Side-chain swaps in a minibinder against TonB

The target is the energy transducer TonB from Bacteroidales, possibly a single domain of it.

Target sequence: MVITEKADADDAVTFIRTETAPNFPGGKDKLRAFINKNISFPATAYKDGVLNMDAVVQITIAKDGVVKDARIVKSSGKTLDAEALRMARMLPKFHPGLNGGVPAESSYTLVFQYYVNQQQ

Starting binder sequence: SNLDLDRLFKIALPYLIKGRSMIVKAAKEVAKEIKEEGLNFDLEDLRELTKYFKERAEKYGVYPNDVKEFAVKLARKMGLDSDEAAEVIDEVYQ

Backbone model:
Amino acid sequence: MVITEKADADDAVTFIRTETAPNFPGGKDKLRAFINKNISFPATAYKDGVLNMDAVVQITIAKDGVVKDARIVKSSGKTLDAEALRMARMLPKFHPGLNGGVPAESSYTLVFQYYVNQQQ
Amino acid sequence: SNLDLDRLFKIALPYLIKGRSMIVKAAKEVAKEIKEEGLNFDLEDLRELTKYFKERAEKYGVYPNDVKEFAVKLARKMGLDSDEAAEVIDEVYQ
């Protein structure tokens, strides 16, 4: 069944594109480093030696670069989704998207893929 | 708490800064110190230790997940219940 364009406008996820995409200061490597430094998995992951996180969060970046909204697009379960959203909301300012060189509101996609299988 | 948390942190830190591969060694050395001092180590001690490490680790580049893994391994080496220990550790990070 095709999801209709009227799948409820309130529930619709709009991806706001700009001519120049927004980016994290220092690039994706710095973004990854920031997330890896701050992300906090449940301690049970280390007790059991297993973690399987595969979540996607869409954030809205204001024209001043502030992350103003975050929404789960691909869920990895309630607990890990909450952590993904917490991480998204603590991100520092981005370089905003640009239209004709002018800052504009834009969307950015965060992918959280963490897998741990450890012996102890 | 009867624990000298700063001393325990200083014992663990050289291993923790080397990365995740040294976390078990860090936990072993801290557990050894606690046991050699004859100290009791309960869930509230684990909470205080975890909080102390959390507050100080960031400036040395030691990540929250490394502190959590360290605390889990330490709790196990000290004979604490694994489920209760995990709950206590996560409460520190709420």

All structures here are modeled, and every statement about binding is a prediction drawn from those models, not a measurement.

The first mutant, Asn65Ala, ranks far worse than the starting design. In the binder's fourth helix, Asn65 hydrogen bonds to the backbone of target Ile39 and Phe41 and lies against Ser40 and Tyr46. A methyl group cannot make those bonds, which may be why the mutant finds no reliable placement. The starting design remains the current lead.

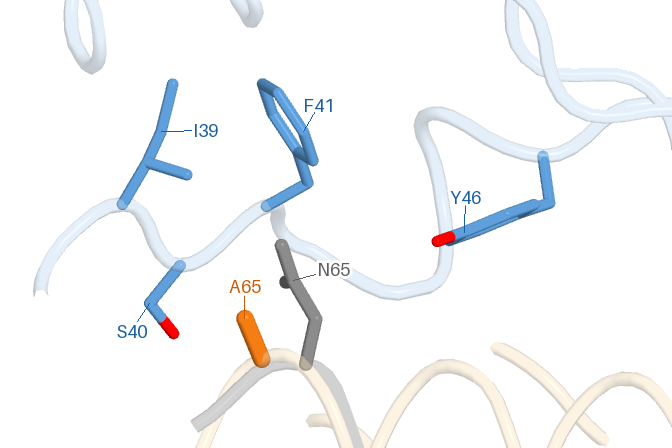
Asn65Ala, with the old side chain in gray, the new one in orange, and target Ile39, Ser40, Phe41 and Tyr46 in blue. These views use one predicted model apiece and draw its polar contacts as dashes; only those that persist from model to model count as bonds in the text.

With Val72Trp, predicted affinity is lower. Val72, on the same helix, rests against target Tyr46 and Lys47, while the tryptophan version yields no dependable complex. The bulky indole probably needs more room than this spot offers, and valine stays.

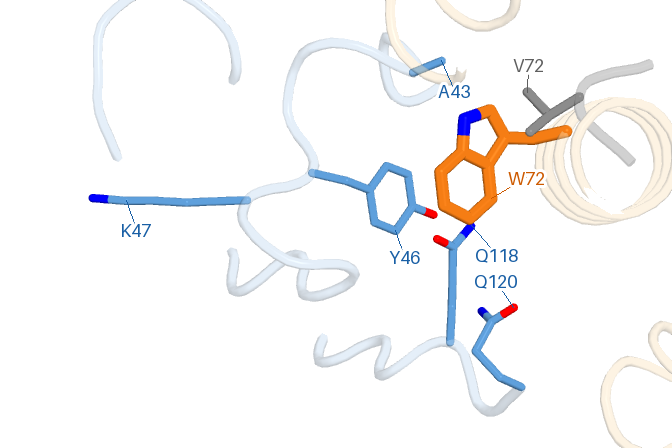
Val72Trp beside target Ala43, Tyr46, Lys47, Gln118 and Gln120.

Tyr63Phe is expected to hurt and is dropped. Tyr63 sits in a binder loop against target Asn36 and Lys37, and without its hydroxyl the binding mode becomes uncertain. No hydrogen bond is seen from that hydroxyl, so the contacts leave the loss unexplained.

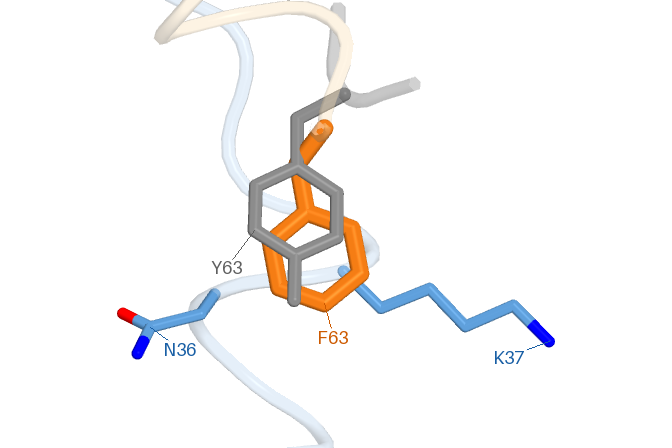
Tyr63Phe beside target Asn36 and Lys37.

Glu69Tyr ranks better and becomes the current lead. Glu69, in the fourth helix, contacts only target Tyr46. Tyrosine keeps that contact and reaches Val116 on a target strand, which binder Arg20 now also meets. An aromatic ring plausibly suits these largely nonpolar neighbors better than a carboxylate does.

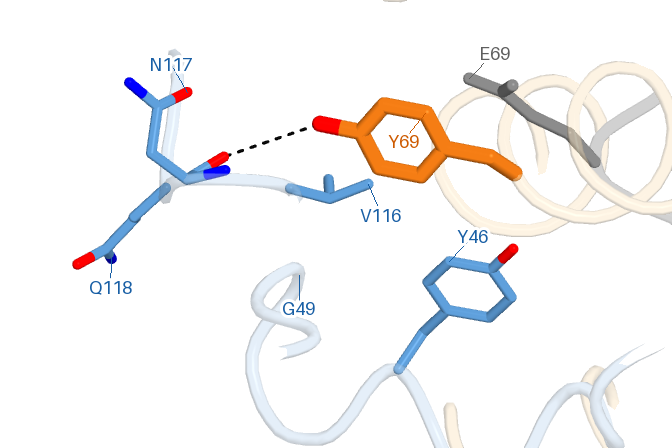
Glu69Tyr among target Tyr46, Gly49, Val116, Asn117 and Gln118.

Asp90Ile gives a far poorer predicted binder, so aspartate stays. From the fifth helix, Asp90 nestles against target Pro42 and Ala43 and hydrogen bonds to the Ala43 backbone. An isoleucine side chain cannot accept that bond, a likely reason the model no longer settles on a complex.

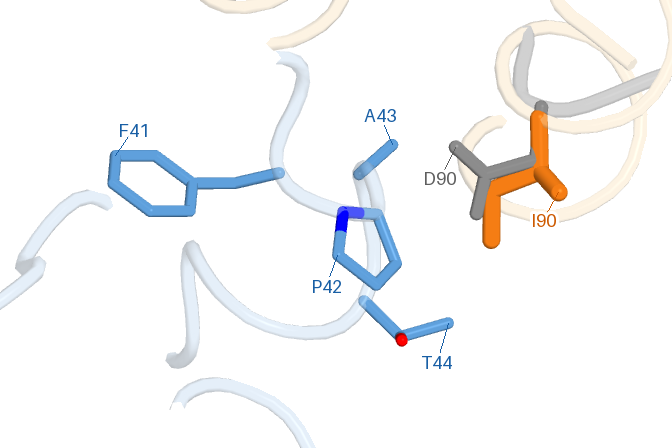
Asp90Ile, laid onto the earlier design's pose, near target Phe41, Pro42, Ala43 and Thr44.

Predicted affinity is higher with Lys73Leu, which joins Tyr69 in the current lead. Lys73, in the fourth helix, only grazes target Gly49, whereas leucine leans on Gln118. Binder Tyr69 now lies against Gly49 and hydrogen bonds to the backbone of Gly49 and Gln118, although binder Glu58 loses its salt bridge to target Lys37. Part of the benefit may come from seating the nearby tyrosine better.

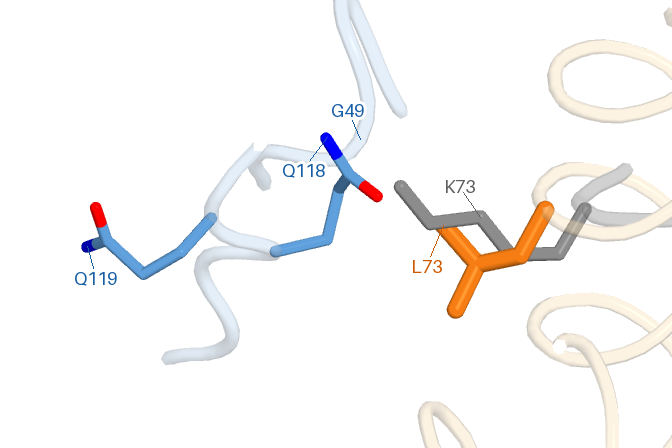
Lys73Leu near target Gly49, Gln118 and Gln119.

Ile89Tyr ranks far worse and is set aside. Ile89, in the fifth helix, presses on the small side chain of target Ala43. With tyrosine there is no trustworthy docked structure, perhaps because a long ring fits this close contact poorly.

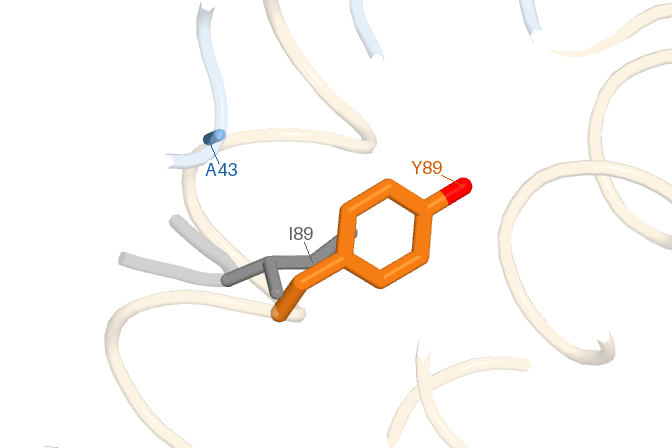
Ile89Tyr next to target Ala43.

Ile89Thr is also expected to hurt greatly, and again the binder cannot be placed reliably. Threonine keeps isoleucine's branching but is shorter and polar, so excess bulk cannot be the only way to spoil the contact with target Ala43. Isoleucine is retained.

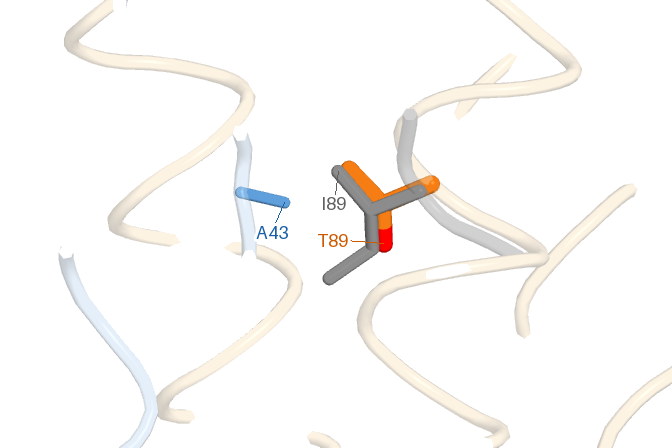
Ile89Thr next to target Ala43.

Lys77Leu leaves predicted affinity about the same and is not adopted. Neither side chain at this fourth-helix position holds a lasting contact with the target, so the added nonpolar surface apparently has nothing to cover.

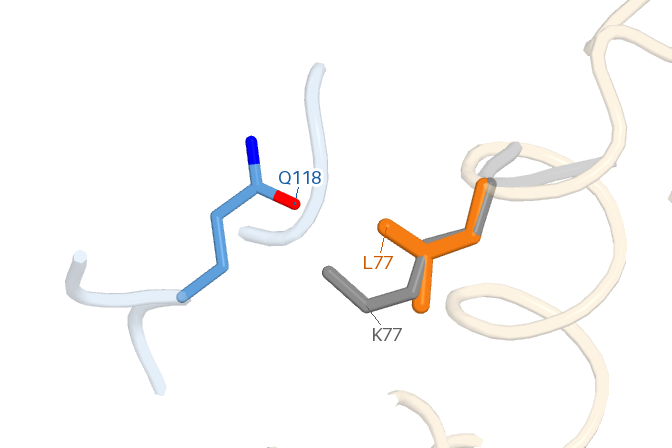
Lys77Leu, shown with target Gln118.

Lys68Phe makes a much poorer predicted binder. Lys68 reaches from the fourth helix to a target loop, hydrogen bonding to Ser40 and the backbone of Phe41. A phenyl ring has no donor for either bond, which probably explains why no convincing complex forms. Lysine stays.

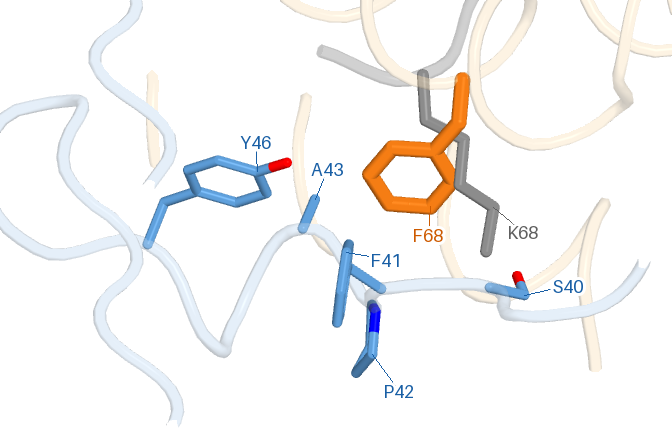
Lys68Phe beside target Ser40, Phe41, Pro42, Ala43 and Tyr46.

Asn65Ala, now made alongside Tyr69 and Leu73, ranks far better and becomes the current lead. Before the swap, Asn65 lies along target Ile39, Ser40 and Phe41, still bonded to the Phe41 backbone but no longer to Ile39. Ala65 instead tucks against Phe41 and Tyr114, and its own backbone hydrogen bonds to Tyr46 and Tyr114. Binder Asp66 also gains a hydrogen bond to target Tyr114. The salt bridge from binder Glu58 to target Lys37 returns, while one from binder Arg76 to target Asp48 disappears.

The same swap ranked far worse in the starting design. The intervening changes may have shifted the helix so that asparagine matters less and a small residue allows a closer approach. A swap's effect can depend on the rest of the sequence.

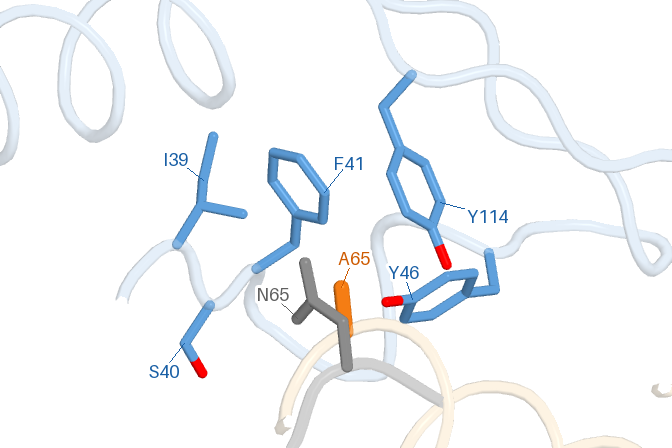
Asn65Ala among target Ile39, Ser40, Phe41, Tyr46 and Tyr114.

Predicted affinity is far lower with Arg20Ile, which is discarded. From the second helix, the long Arg20 side chain lies across target Tyr114 and Val116. Isoleucine keeps only Val116, suggesting that reaching the aromatic ring matters more here than being hydrophobic.

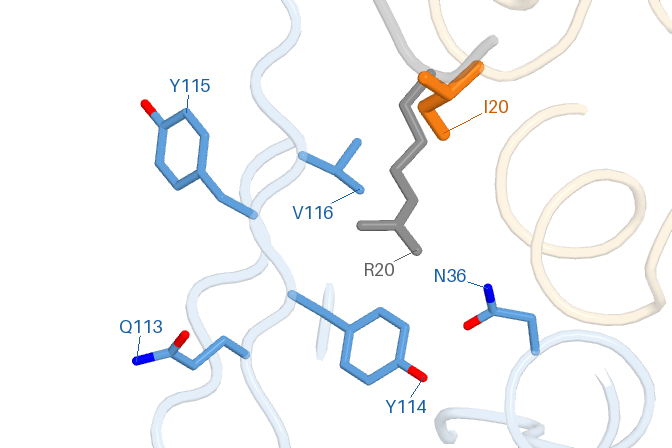
Arg20Ile with target Asn36, Gln113, Tyr114, Tyr115 and Val116.

Arg76Lys ranks about level with the current lead, which is unchanged. Arg76, in the fourth helix, only skims target Asp48, Gly49 and Gln118, and lysine similarly brushes Asp48 and Gln118. Exchanging positive side chains at such a loose contact seems to matter little.

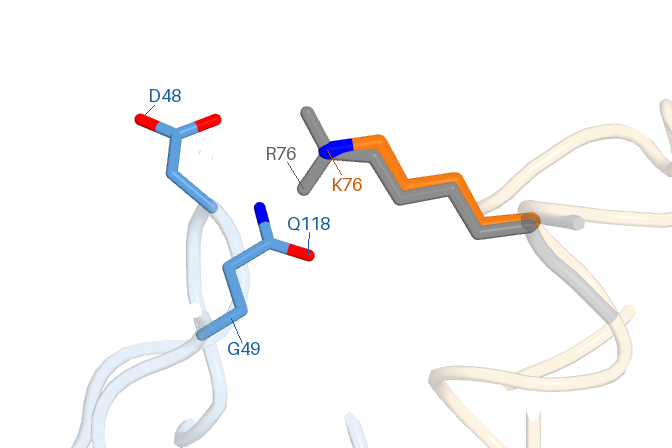
Arg76Lys near target Asp48, Gly49 and Gln118.

Ile89Val is expected to hurt badly and is not kept. Valine still touches target Ala43, but binder Val72 loses its own contact with that residue. New contacts, binder Pro64 with target Lys37 and binder Arg76 with target Asp48, do not compensate. Together with the tyrosine and threonine results, this suggests that the fit around Ala43 depends on isoleucine's particular size and shape.

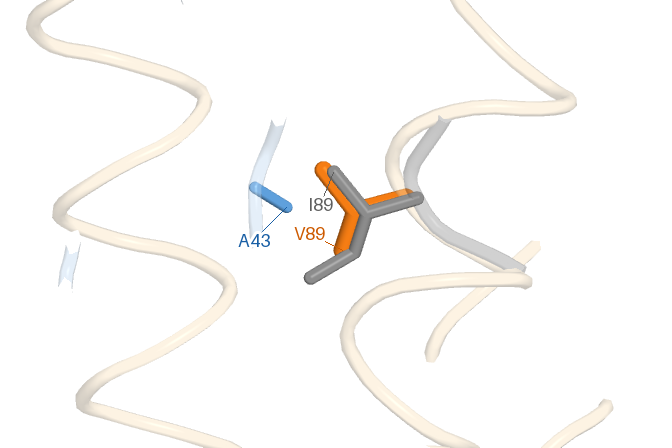
Ile89Val next to target Ala43.

Glu58Lys ranks worse, so glutamate stays. In a binder loop, Glu58 lies against target Lys37 and forms a salt bridge with it. Lysine holds no stable contact, as would be expected for like charges, and a new contact between binder Pro64 and target Lys37 does not make up the loss.

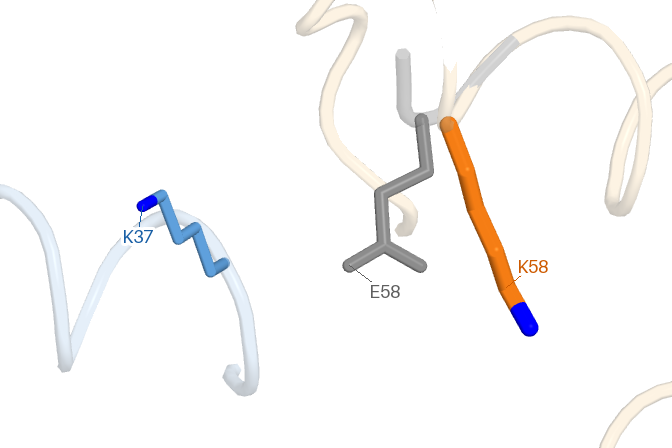
Glu58Lys near target Lys37.

With Asp90Ser, predicted affinity falls steeply, and the swap is rejected. Serine only glances off target Ala43, giving up aspartate's backbone hydrogen bond and its contact with Pro42. Binder Val72 also leaves Ala43, though binder Tyr69 gains a bond to the backbone of target Asn117. Since both polar serine and nonpolar isoleucine fare poorly, the site seems to need an acceptor with aspartate's reach.

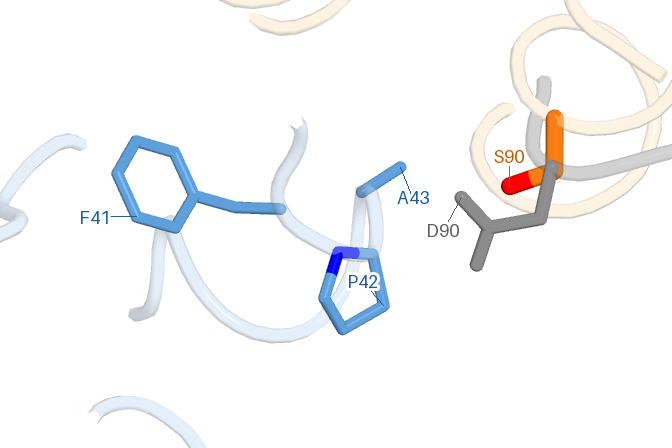
Asp90Ser beside target Phe41, Pro42 and Ala43.

Tyr63Trp makes no real difference to predicted affinity, and tyrosine is kept. Tryptophan covers the same target residues, Asn36 and Lys37. Both rings are larger than phenylalanine's and carry a polar group, and either feature might explain why they fare better, although phenylalanine was tried in a different background.

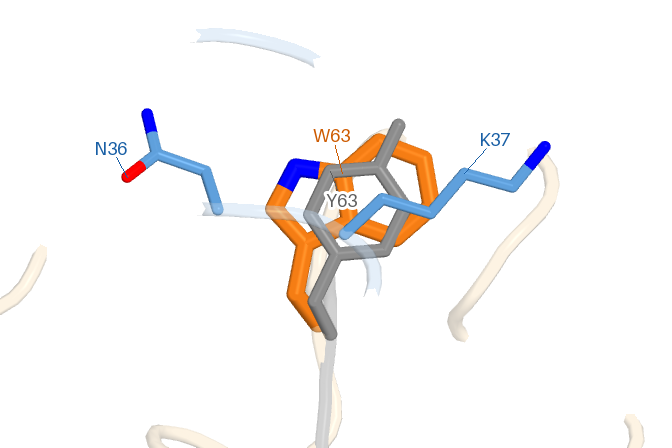
Tyr63Trp beside target Asn36 and Lys37.

The best design overall is Asn65Ala+Glu69Tyr+Lys73Leu, which ranks far better than the start and has a confidently modeled interface.

Final binder sequence: SNLDLDRLFKIALPYLIKGRSMIVKAAKEVAKEIKEEGLNFDLEDLRELTKYFKERAEKYGVYPADVKYFAVLLARKMGLDSDEAAEVIDEVYQ

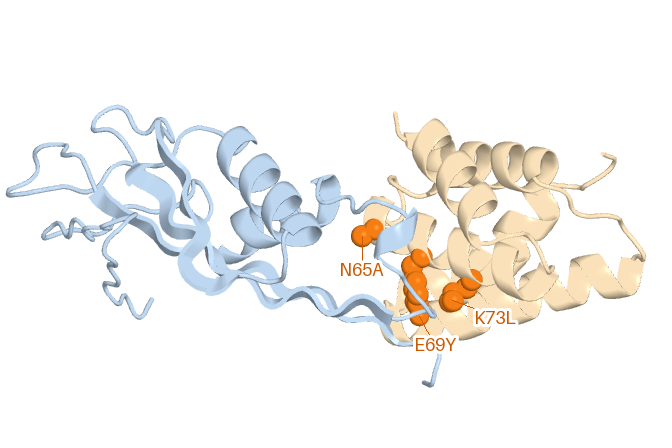
The final complex, with the target in pale blue, the binder in pale orange, and the side chains that differ from the start as orange spheres.

Against this target, the predictions favor a binder that spans the stretch from Asn36 to Gly49 and also reaches Tyr114, Val116 and Gln118. On the binder, that means a tyrosine at 69 to cover target Tyr46 and Val116 and bond to nearby backbone, and a long arginine at 20 to lie across target Tyr114. Leucine is favored at 73, perhaps indirectly, since its contact with target Gln118 is not among those of the final model. Alanine at 65 fits against target Phe41 and Tyr114, but is favored only in the background containing Tyr69 and Leu73.

The models also favor specific polar partners: a donor like binder Lys68 for target Ser40 and the Phe41 backbone, an acceptor like binder Asp90 for the target Ala43 backbone, and a negative charge at binder position 58 for target Lys37. Target Ala43 is best served by binder Ile89 and a compact Val72, while target Asn36 and Lys37 take tyrosine or tryptophan at binder position 63.

The predictions argue against replacing binder Lys68 or Asp90 with nonpolar residues, shortening Arg20 or Asp90, resizing Ile89, adding bulk at 72, removing the hydroxyl at 63, or reversing the charge at 58. The swaps tried at the peripheral binder positions 76 and 77 offer no predicted gain.